The starting design was a minibinder of 91 residues, built from three helices and aimed at a DUF2442 domain-containing protein from Accumulibacter sp.; the DUF label marks a domain family whose function was unknown when it was named. The structures and the effects on binding described here all came from a structure prediction model and its scoring of the interface; none were measured.

Target sequence: MDWEVLEARVLEHGRFHVKFADGLEGTVRFAPTAYRGVFAKLRDPEMFRQLYVNGYFVTWPGELDLAPDAMHHFIKESGEWLLQ

Starting binder sequence: SKMNQYPIEEFNQLFTMKLRKFFKENLSPEDAKEAMKKMLKFVSDNGLHKRSPSVYIAHLKDHAKNGDLTEEMKKALAKFIEKFEEEIESQ

The predicted pose of the binder on its target:
């Protein structure tokens, strides 16, 4: 699937790079307003750095899976997904 | 419906995360991975990232009835949708 995550690496707090199975690459950024609900714990830089690839998802500990289809869609449109 | 109060990005993220956990708990590991891939493909193919939560759910209900899924996957997806809707409406 084109939206399957192959690689992800943290660039800084609130920002990571991702590479997909179809060769698409891009950046995901968390706006300050994004750190709410299930993402609230990621306000802590130590928690944010712990992202990893789990299957074809970007995941943080605690089963916090980031939707790869949405990520691929927005990166394809504009090179970046800004979560707000 | 209360679900339309969510921005679609938040709705998709919450739905996706909870569904993956539900599939892991209710299907074999192999079926859970396959069902999740089929769901994400369906969401992407139908451009549901750009639709309202109510339209998103209506499409997923159709997928649970008529999609390219095994009967066990259809049952799991349908059951999850019902539980998810109840949770949202009870808030």
């Amino acid at each position: 699937m084109d939206w399957e995550v192959l690689e992800a690496r943290v660039l800084e707090h609130g920002r990571f790079h991702v590479k997909f199975a179809d060769g698409l690459e891009g950046t995901v950024r968390f706006a300050p307003t994004a750190y709410r609900g299930v993402f609230a714990k990621l306000r802590d830089p130590e928690m944010f750095r712990q992202l990893y690839v789990n299957g074809y998802f970007v995941t943080w500990p605690g089963e916090l899976d980031l939707a790869p289809d949405a990520m691929h869609h927005f990166i394809k449109e504009s090179g970046e997904w800004l979560l707000q | 419906s209360k679900m339309n109060q969510y921005p679609i990005e938040e709705f998709n993220q919450l739905f996706t995360m909870k569904l993956r956990k539900f599939f892991k708990e209710n299907l074999s590991p192999e079926d859970a991975k396959e069902a999740m891939k089929k769901m994400l493909k369906f969401v992407s193919d139908n451009g549901l990232h750009k639709r309202s939560p109510s339209v998103y759910i209506a499409h997923l209900k159709d997928h649970a009835k008529n999609g390219d899924l095994t009967e066990e996957m259809k049952k799991a997806l349908a059951k999850f949708i019902e539980k998810f809707e109840e949770e949202i409406e009870s808030q």

The first two helices of the binder and the loop after the second made the modelled contacts. On helix 1, the binder's Gln13, Thr16 and Met17 lay against the target's Phe39, Val38, Phe57, Leu64, Leu66 and Ala67, while Glu9 touched the target's Phe74. Charged binder residues surrounded this patch: Glu10 paired with the target's Arg36, Arg20 with Asp65 and Lys21 with Glu63. On helix 2, the binder's Met36, Lys37 and Leu40 covered the target's Trp3, Tyr56, Phe57 and Pro68, with Lys37 also paired to the target's Glu4 and Lys41 resting on Met1. In the loop, His49 and Lys50 met the target's helix around Asp69, His73 and Glu77. Helix 3 lay away from the target. This design was the first reference.

The first candidate carried Lys37Gln/Leu40Arg/Lys50Ala, two substitutions on helix 2 and one in the loop. Predicted affinity was much lower, and the reference stayed. In the reference, the binder's Leu40 sat among the target's Trp3, Tyr56, Phe57 and Pro68, Lys37 paired with Glu4, and Lys50 paired with Glu77. The model gave no dependable placement for the variant, so its new contacts cannot be read. Putting a charged Arg into Leu40's apolar surroundings may have contributed, but the three changes were not separated.

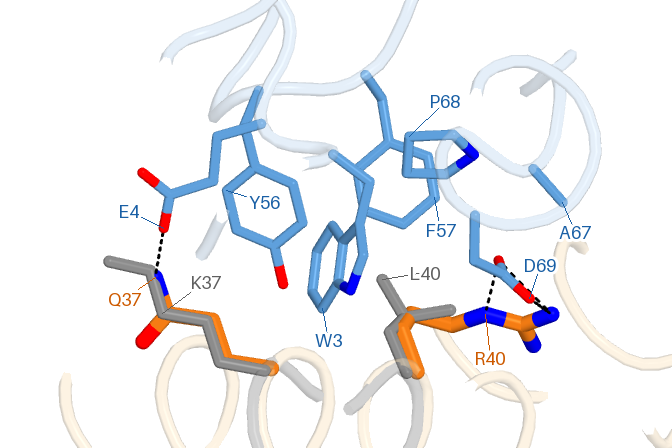
Close-up of Leu40Arg and Lys37Gln, with the old side chains in gray, the new ones in orange and target residues, including Trp3, Glu4, Tyr56 and Phe57, in blue. Dashes in these pictures mark polar contacts in a single prediction; the text counts only contacts that most of the models share.

The next candidate was Glu10Ile, on helix 1. Predicted affinity was lower, and the substitution was dropped. The binder's Glu10 had formed a salt bridge with the target's Arg36; Ile10 kept only a marginal contact with it. An uncharged side chain cannot pair with Arg, which probably accounts for the loss.

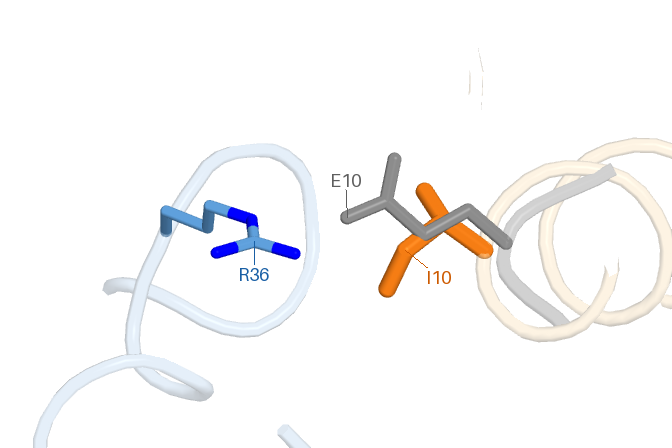
Close-up of Glu10Ile beside the target's Arg36.

Gln13Lys/Leu40Lys/His49Val changed one residue on each of the two contacting helices and one in the loop. Predicted affinity fell by a large margin, so the reference was kept. The binder's Gln13 had packed on the target's Phe39 and Leu66 and hydrogen-bonded to the backbone of Asp65 and Ala67; His49 had bonded to Asp69 and rested on Ala70 and His73. No trustworthy pose came back for the variant. A Lys at position 40 would put charge among apolar target residues, a plausible but unisolated cause.

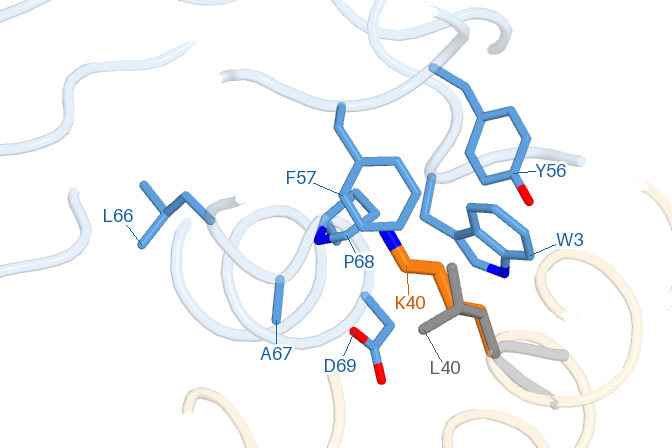
Close-up of Leu40Lys, laid onto the earlier design's pose, near the target's Trp3, Tyr56, Phe57 and Pro68.

His49Ile was then tried alone, in the loop after helix 2. Predicted affinity was higher, and the design with Ile49 became the reference. The binder's His49 had hydrogen-bonded to the target's Asp69 and to the backbone of Ala70. Ile49 gave up both bonds but packed on Ala70, His73 and Phe74. An apolar side chain probably suited this mostly apolar surface better than the polar His.

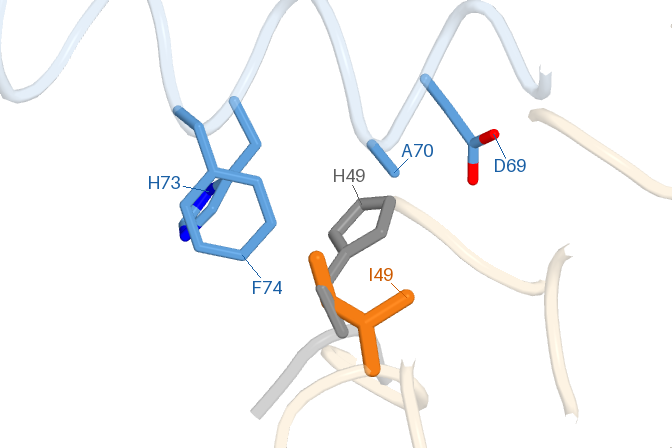
Close-up of His49Ile with the target's Asp69, Ala70, His73 and Phe74.

Met17Lys/Lys37Phe/Ile49Leu came next, with one substitution on helix 1, one on helix 2 and one in the loop. The model put predicted affinity much lower, and none of the three was carried forward. The binder's Met17 had packed on the target's Val38 and Leu64, Lys37 had paired with Glu4, and Ile49 had lain on Ala70, His73 and Phe74. The variant had no reliable placement. Phe37 could not have kept the charge pairing with Glu4, but the share of each substitution is unknown.

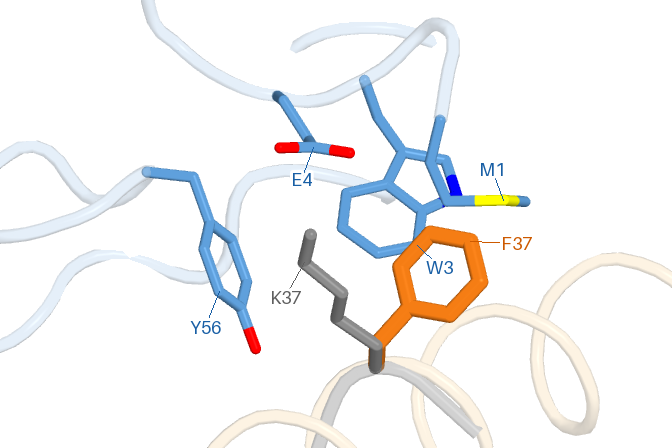
Close-up of Lys37Phe, laid onto the earlier design's pose, with the target's Met1, Trp3, Glu4 and Tyr56.

Lys41Tyr altered the far end of helix 2. Predicted affinity was much lower, and Lys41 was retained. The binder's Lys41 had rested on the target's Met1; Tyr41 touched Met1 and also Trp3. Meanwhile the neighbouring binder residue Lys37 lost its salt bridge with the target's Glu4 and packed on Met1 instead. Losing that charge pair may explain part of the fall, though the contacts do not clearly account for its size.

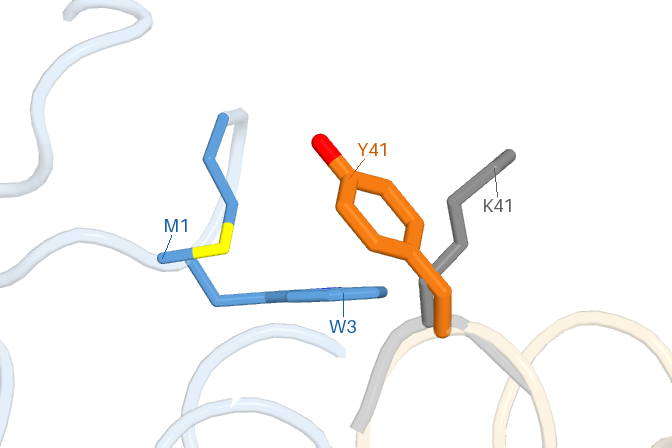
Close-up of Lys41Tyr with the target's Met1 and Trp3.

Arg20Tyr replaced a charged residue on helix 1. This substitution brought a large drop in predicted affinity and was not kept. The binder's Arg20 had formed a salt bridge with the target's Asp65, hydrogen-bonded to the backbone of Asn54 and packed on Phe57. Tyr20 kept only the Phe57 contact. The binder's Lys24 picked up a salt bridge with Asp65, while Lys37 lost its polar contacts with the target's Glu4 and Tyr56. An uncharged Tyr could not replace the salt bridge of Arg20, the likeliest source of the trouble.

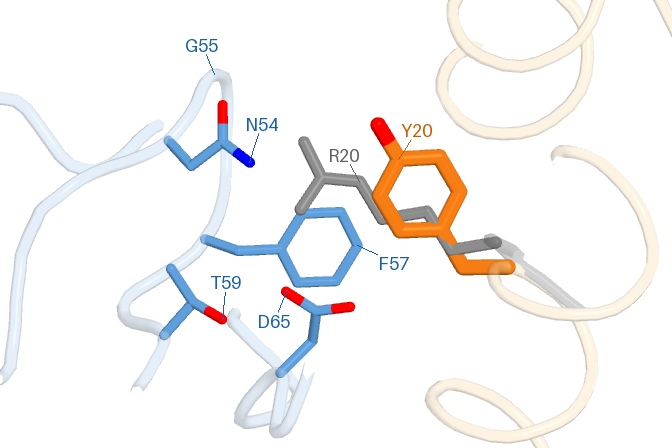
Close-up of Arg20Tyr among the target's Asn54, Gly55, Phe57, Thr59 and Asp65.

Val55Glu fell on helix 3, away from the interface. Predicted affinity was higher, and Glu55 joined Ile49 in the reference. Neither Val55 nor Glu55 made a steady contact with the target, and the only recorded change was that the binder's Ile49 no longer packed on the target's Ala70. The contacts therefore do not explain the gain.

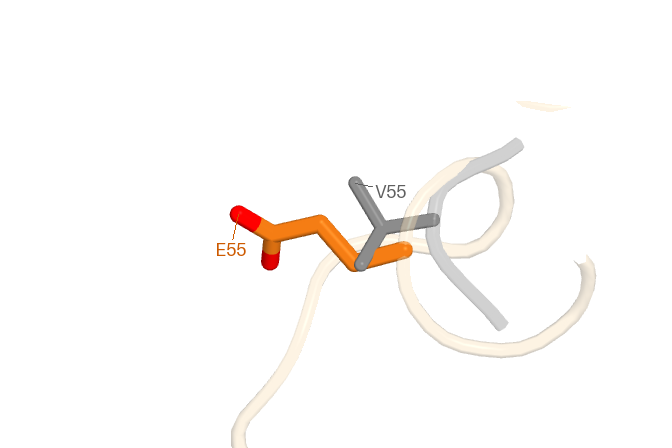
Close-up of Val55Glu on the binder's helix 3, with no target residue near enough to be drawn.

Asn12His/Glu30Lys/Lys33Glu placed one substitution on helix 1 and two on helix 2. Predicted affinity rose again, and all three were carried into the reference. The binder's Asn12 had made only slight contact with the target; His12 hydrogen-bonded to Asp69 and packed on it. Residue 30 touched nothing on the target before or after. Lys33 had been at the margin of the target's Tyr56, whereas Glu33 made a hydrogen bond to Tyr56 through its own backbone. Against these gains, the binder's Glu9 lost a hydrogen bond to Trp81 and Leu40 lost its packing on Tyr56. His12's new contact may have helped, but the three substitutions came together and the gain cannot be assigned to any one.

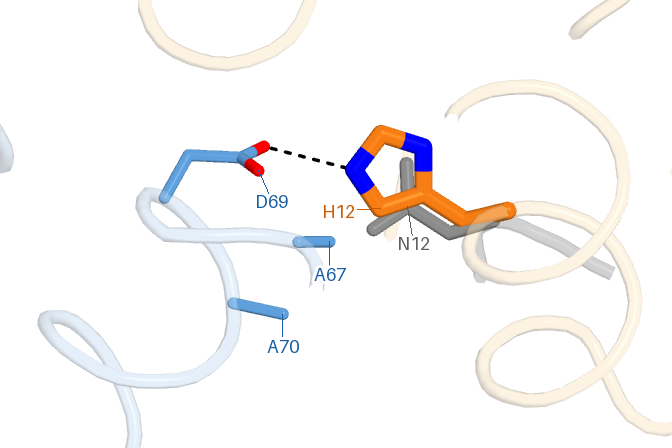
Close-up of Asn12His with the target's Ala67, Asp69 and Ala70.

Glu33Met revisited the start of helix 2. Predicted affinity was much lower, and Glu33 remained. Met33 made no steady contact with the target, and the backbone hydrogen bond to Tyr56 was gone. The loss spread along the helix: the binder's Lys37 lost its salt bridge with Glu4 and its own backbone bond to Tyr56, and Met36 no longer packed on Phe57. Ser44's new contact with Trp3 did not make up for this. The loss of these polar contacts is the likely reason.

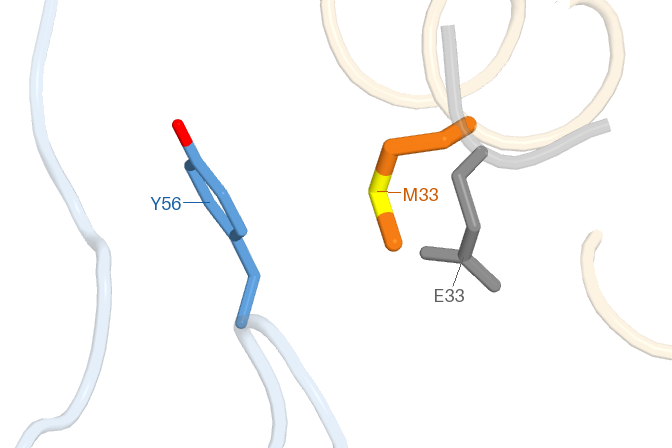
Close-up of Glu33Met beside the target's Tyr56.

Gln13Glu made a small change in the middle of helix 1. Predicted affinity was essentially unchanged, so the reference kept Gln13. Like Gln13, Glu13 packed on the target's Phe39 and Leu66 and hydrogen-bonded to the backbone of Ala67; only the bond to the backbone of Asp65 was missing. Keeping one of the two bonds was apparently enough.

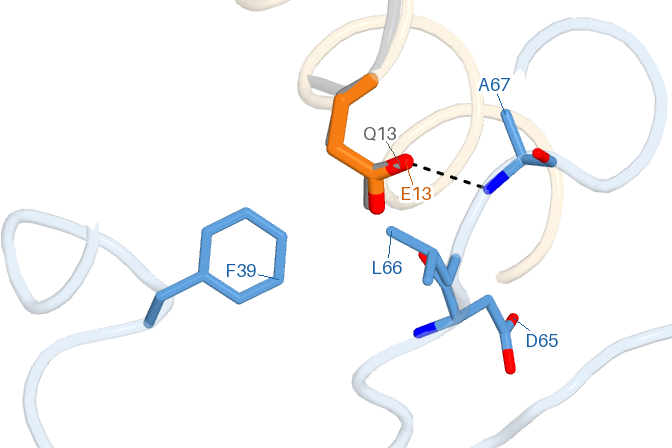
Close-up of Gln13Glu with the target's Phe39, Asp65, Leu66 and Ala67.

Lys50Glu reversed a charge in the loop. It left predicted affinity about where it was, and the reference did not change. The binder's Lys50 had formed a salt bridge with the target's Glu77, which Glu50, carrying the same charge as Glu77, could not do; it only grazed His73. That salt bridge seems to have counted for little in the prediction.

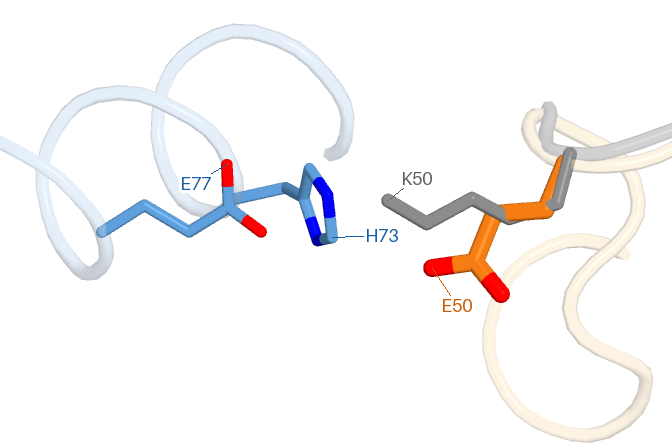
Close-up of Lys50Glu with the target's His73 and Glu77.

Gln13Lys tested Lys by itself at position 13. Predicted affinity was far lower, and Gln13 stayed. Lys13 still packed on the target's Phe39 and Leu66, but both hydrogen bonds to the target's backbone, at Asp65 and Ala67, disappeared. Since Glu13 had kept one of them at no clear cost, losing both is a reasonable explanation.

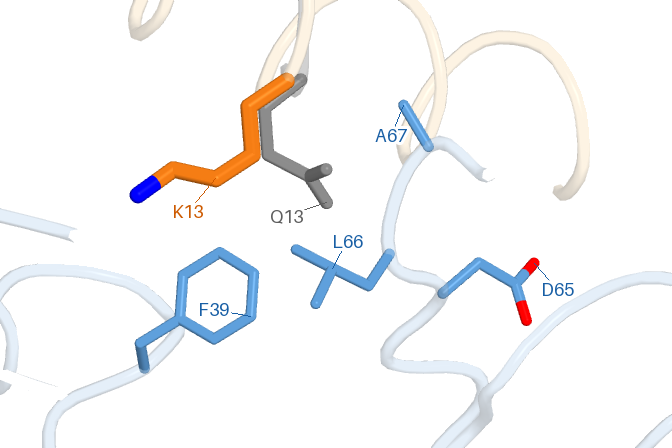
Close-up of Gln13Lys with the target's Phe39, Asp65, Leu66 and Ala67.

Lys21Glu/Leu40Lys/Ser44Gln combined a charge reversal on helix 1 with two substitutions on helix 2. Predicted affinity dropped sharply, and the reference was unchanged. The binder's Lys21 had paired with the target's Glu63, Leu40 had packed on Trp3, Phe57 and Pro68, and Ser44 had barely met Trp3. The variant's position on the target was too uncertain to interpret. Glu21 would face the like charge of Glu63, one plausible contributor among three changes.

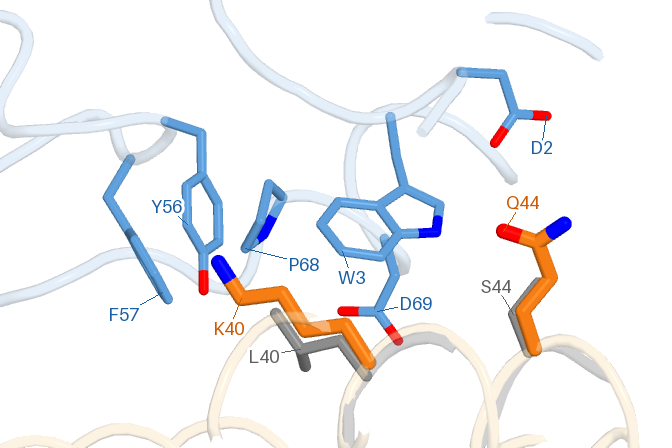
Close-up of Leu40Lys and Ser44Gln, laid onto the earlier design's pose, near the target's Trp3, Phe57 and Pro68.

Gln13Phe put a large aromatic side chain at position 13. Predicted affinity was lower, and the substitution was set aside. Phe13 packed widely, reaching the target's Phe39, Leu66, Ala67, Ala70, Trp81 and Leu83, yet both hydrogen bonds to the target's backbone were lost. The added apolar contact apparently did not repay them.

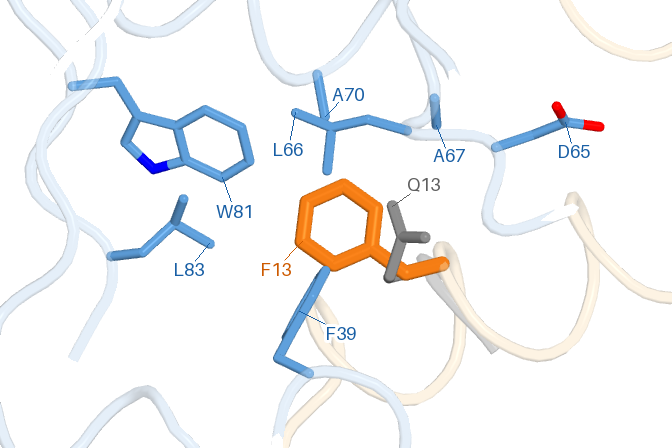
Close-up of Gln13Phe among the target's Phe39, Leu66, Ala67, Ala70 and Trp81.

Leu40Ile exchanged one apolar side chain for another on helix 2. There was no real change in predicted affinity, and the reference kept Leu40. Ile40 held the contacts with the target's Trp3, Phe57 and Pro68 and added Asp69. The two side chains are alike in size and polarity, which fits the result.

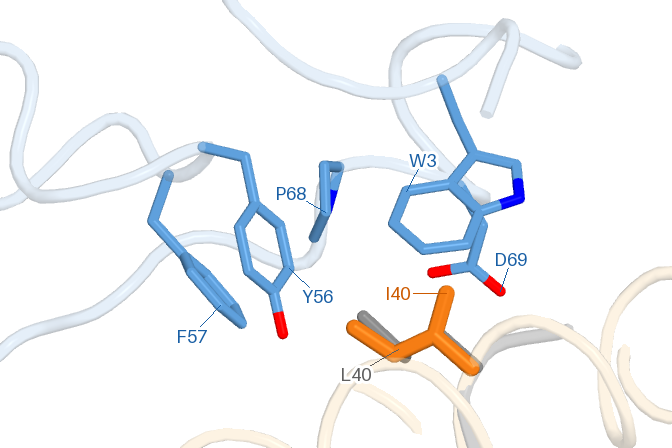
Close-up of Leu40Ile with the target's Trp3, Tyr56, Phe57, Pro68 and Asp69.

Ile49Met returned to the loop. Predicted affinity held about level, and Ile49 was retained. Met49 lost the packing on the target's His73 and made no steady contact of its own. Elsewhere, the binder's Glu33 gained packing on Tyr56 while Leu40 lost Phe57. Both side chains at position 49 are apolar, which may be why the exchange cost so little.

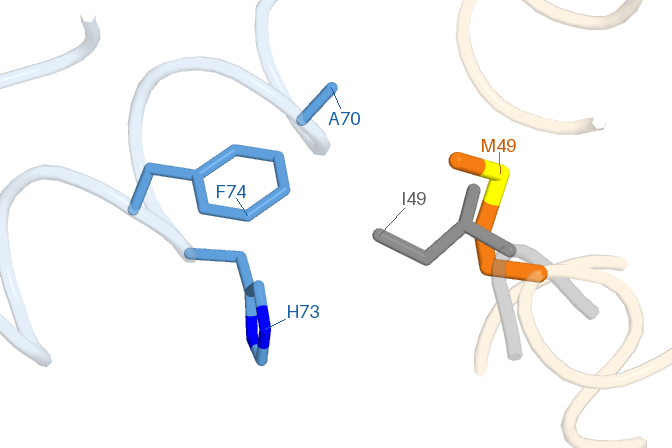
Close-up of Ile49Met with the target's Ala70, His73 and Phe74.

His12Tyr/Lys21Leu/Met36Lys changed two residues on helix 1 and one on helix 2. Predicted affinity was much lower, and the reference stood. The binder's His12 had bonded to the target's Asp69, Lys21 had paired with Glu63, and Met36 had packed on Phe57. The model could not place the variant with confidence. Leu21 could no longer pair with Glu63, which may have hurt, but the effects cannot be told apart.

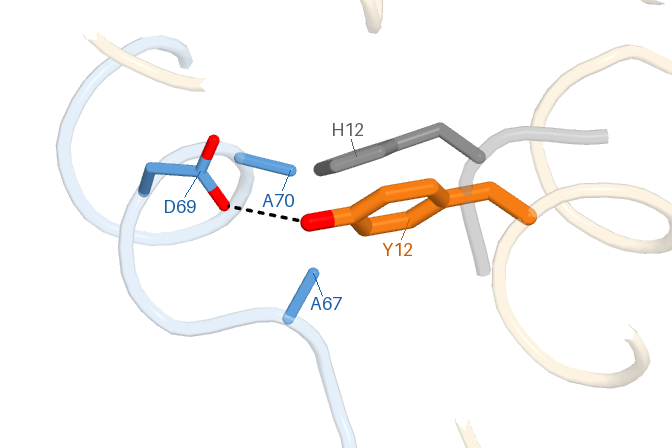
Close-up of His12Tyr with the target's Ala67, Asp69 and Ala70.

Met17Lys was tested alone on helix 1. Predicted affinity was much lower, and Met17 was kept. Lys17 still lay against the target's Val38 and Leu64, and nearby binder residues even gained contacts, although Gln13 lost its bond to the backbone of Asp65. A charged side chain against two apolar residues is the likely fault.

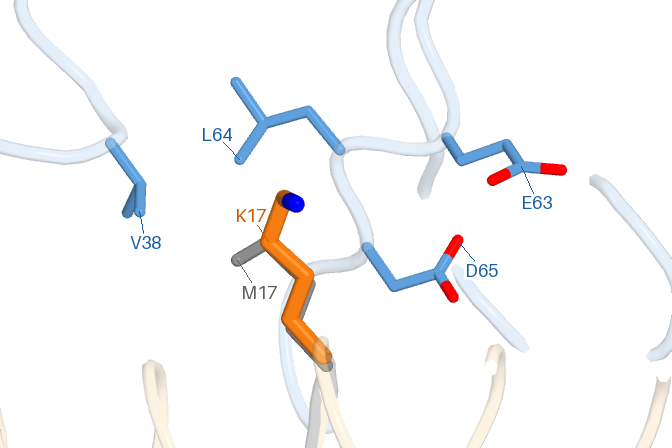
Close-up of Met17Lys with the target's Val38, Glu63, Leu64 and Asp65.

No further candidates were made. The overall best was therefore the reference set by Asn12His/Glu30Lys/Lys33Glu, which also carried His49Ile and Val55Glu. Its predicted affinity was much higher than that of the starting design, and its modelled interface was confident.

Final binder sequence: SKMNQYPIEEFHQLFTMKLRKFFKENLSPKDAEEAMKKMLKFVSDNGLIKRSPSEYIAHLKDHAKNGDLTEEMKKALAKFIEKFEEEIESQ

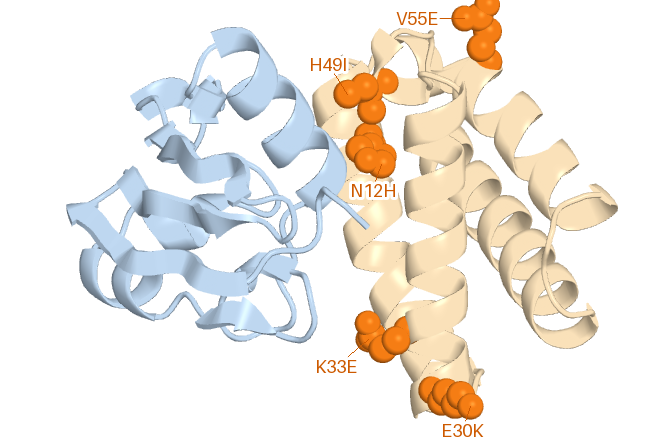
The whole final complex, with the target in pale blue, the binder in pale orange and the side chains that differ from the starting design shown as orange spheres.

For this target, the predictions favored an apolar core with matched charges around it. At binder position 17, facing the target's Val38 and Leu64, they favored Met over Lys. At position 40, against Trp3, Phe57 and Pro68, Leu and Ile served equally well; Arg and Lys appeared only in combinations that failed, so the case against charge there is likely but not isolated. Position 13 wanted a side chain that could hydrogen-bond to the target's backbone near Ala67: Gln or Glu, rather than Lys or Phe.

Around that core, the predictions favored Glu10 opposite the target's Arg36 and Arg20 opposite Asp65. Lys37 opposite Glu4 and Lys21 opposite Glu63 also looked worth keeping, though they were replaced only alongside other residues. Glu33 was clearly preferred to Met, and Lys41 to Tyr. In the loop, Ile49 was preferred to His and matched by Met, while Val and Leu were never tested alone; the charge at position 50 mattered little. His12 opposite Asp69 was promising but unproven by itself, and the benefit of Glu55 remained unexplained. The main things to avoid were charge placed against the apolar patch, the loss of a charge pair at positions 10 or 20, and extra apolar contact bought at the cost of hydrogen bonds to the target's backbone.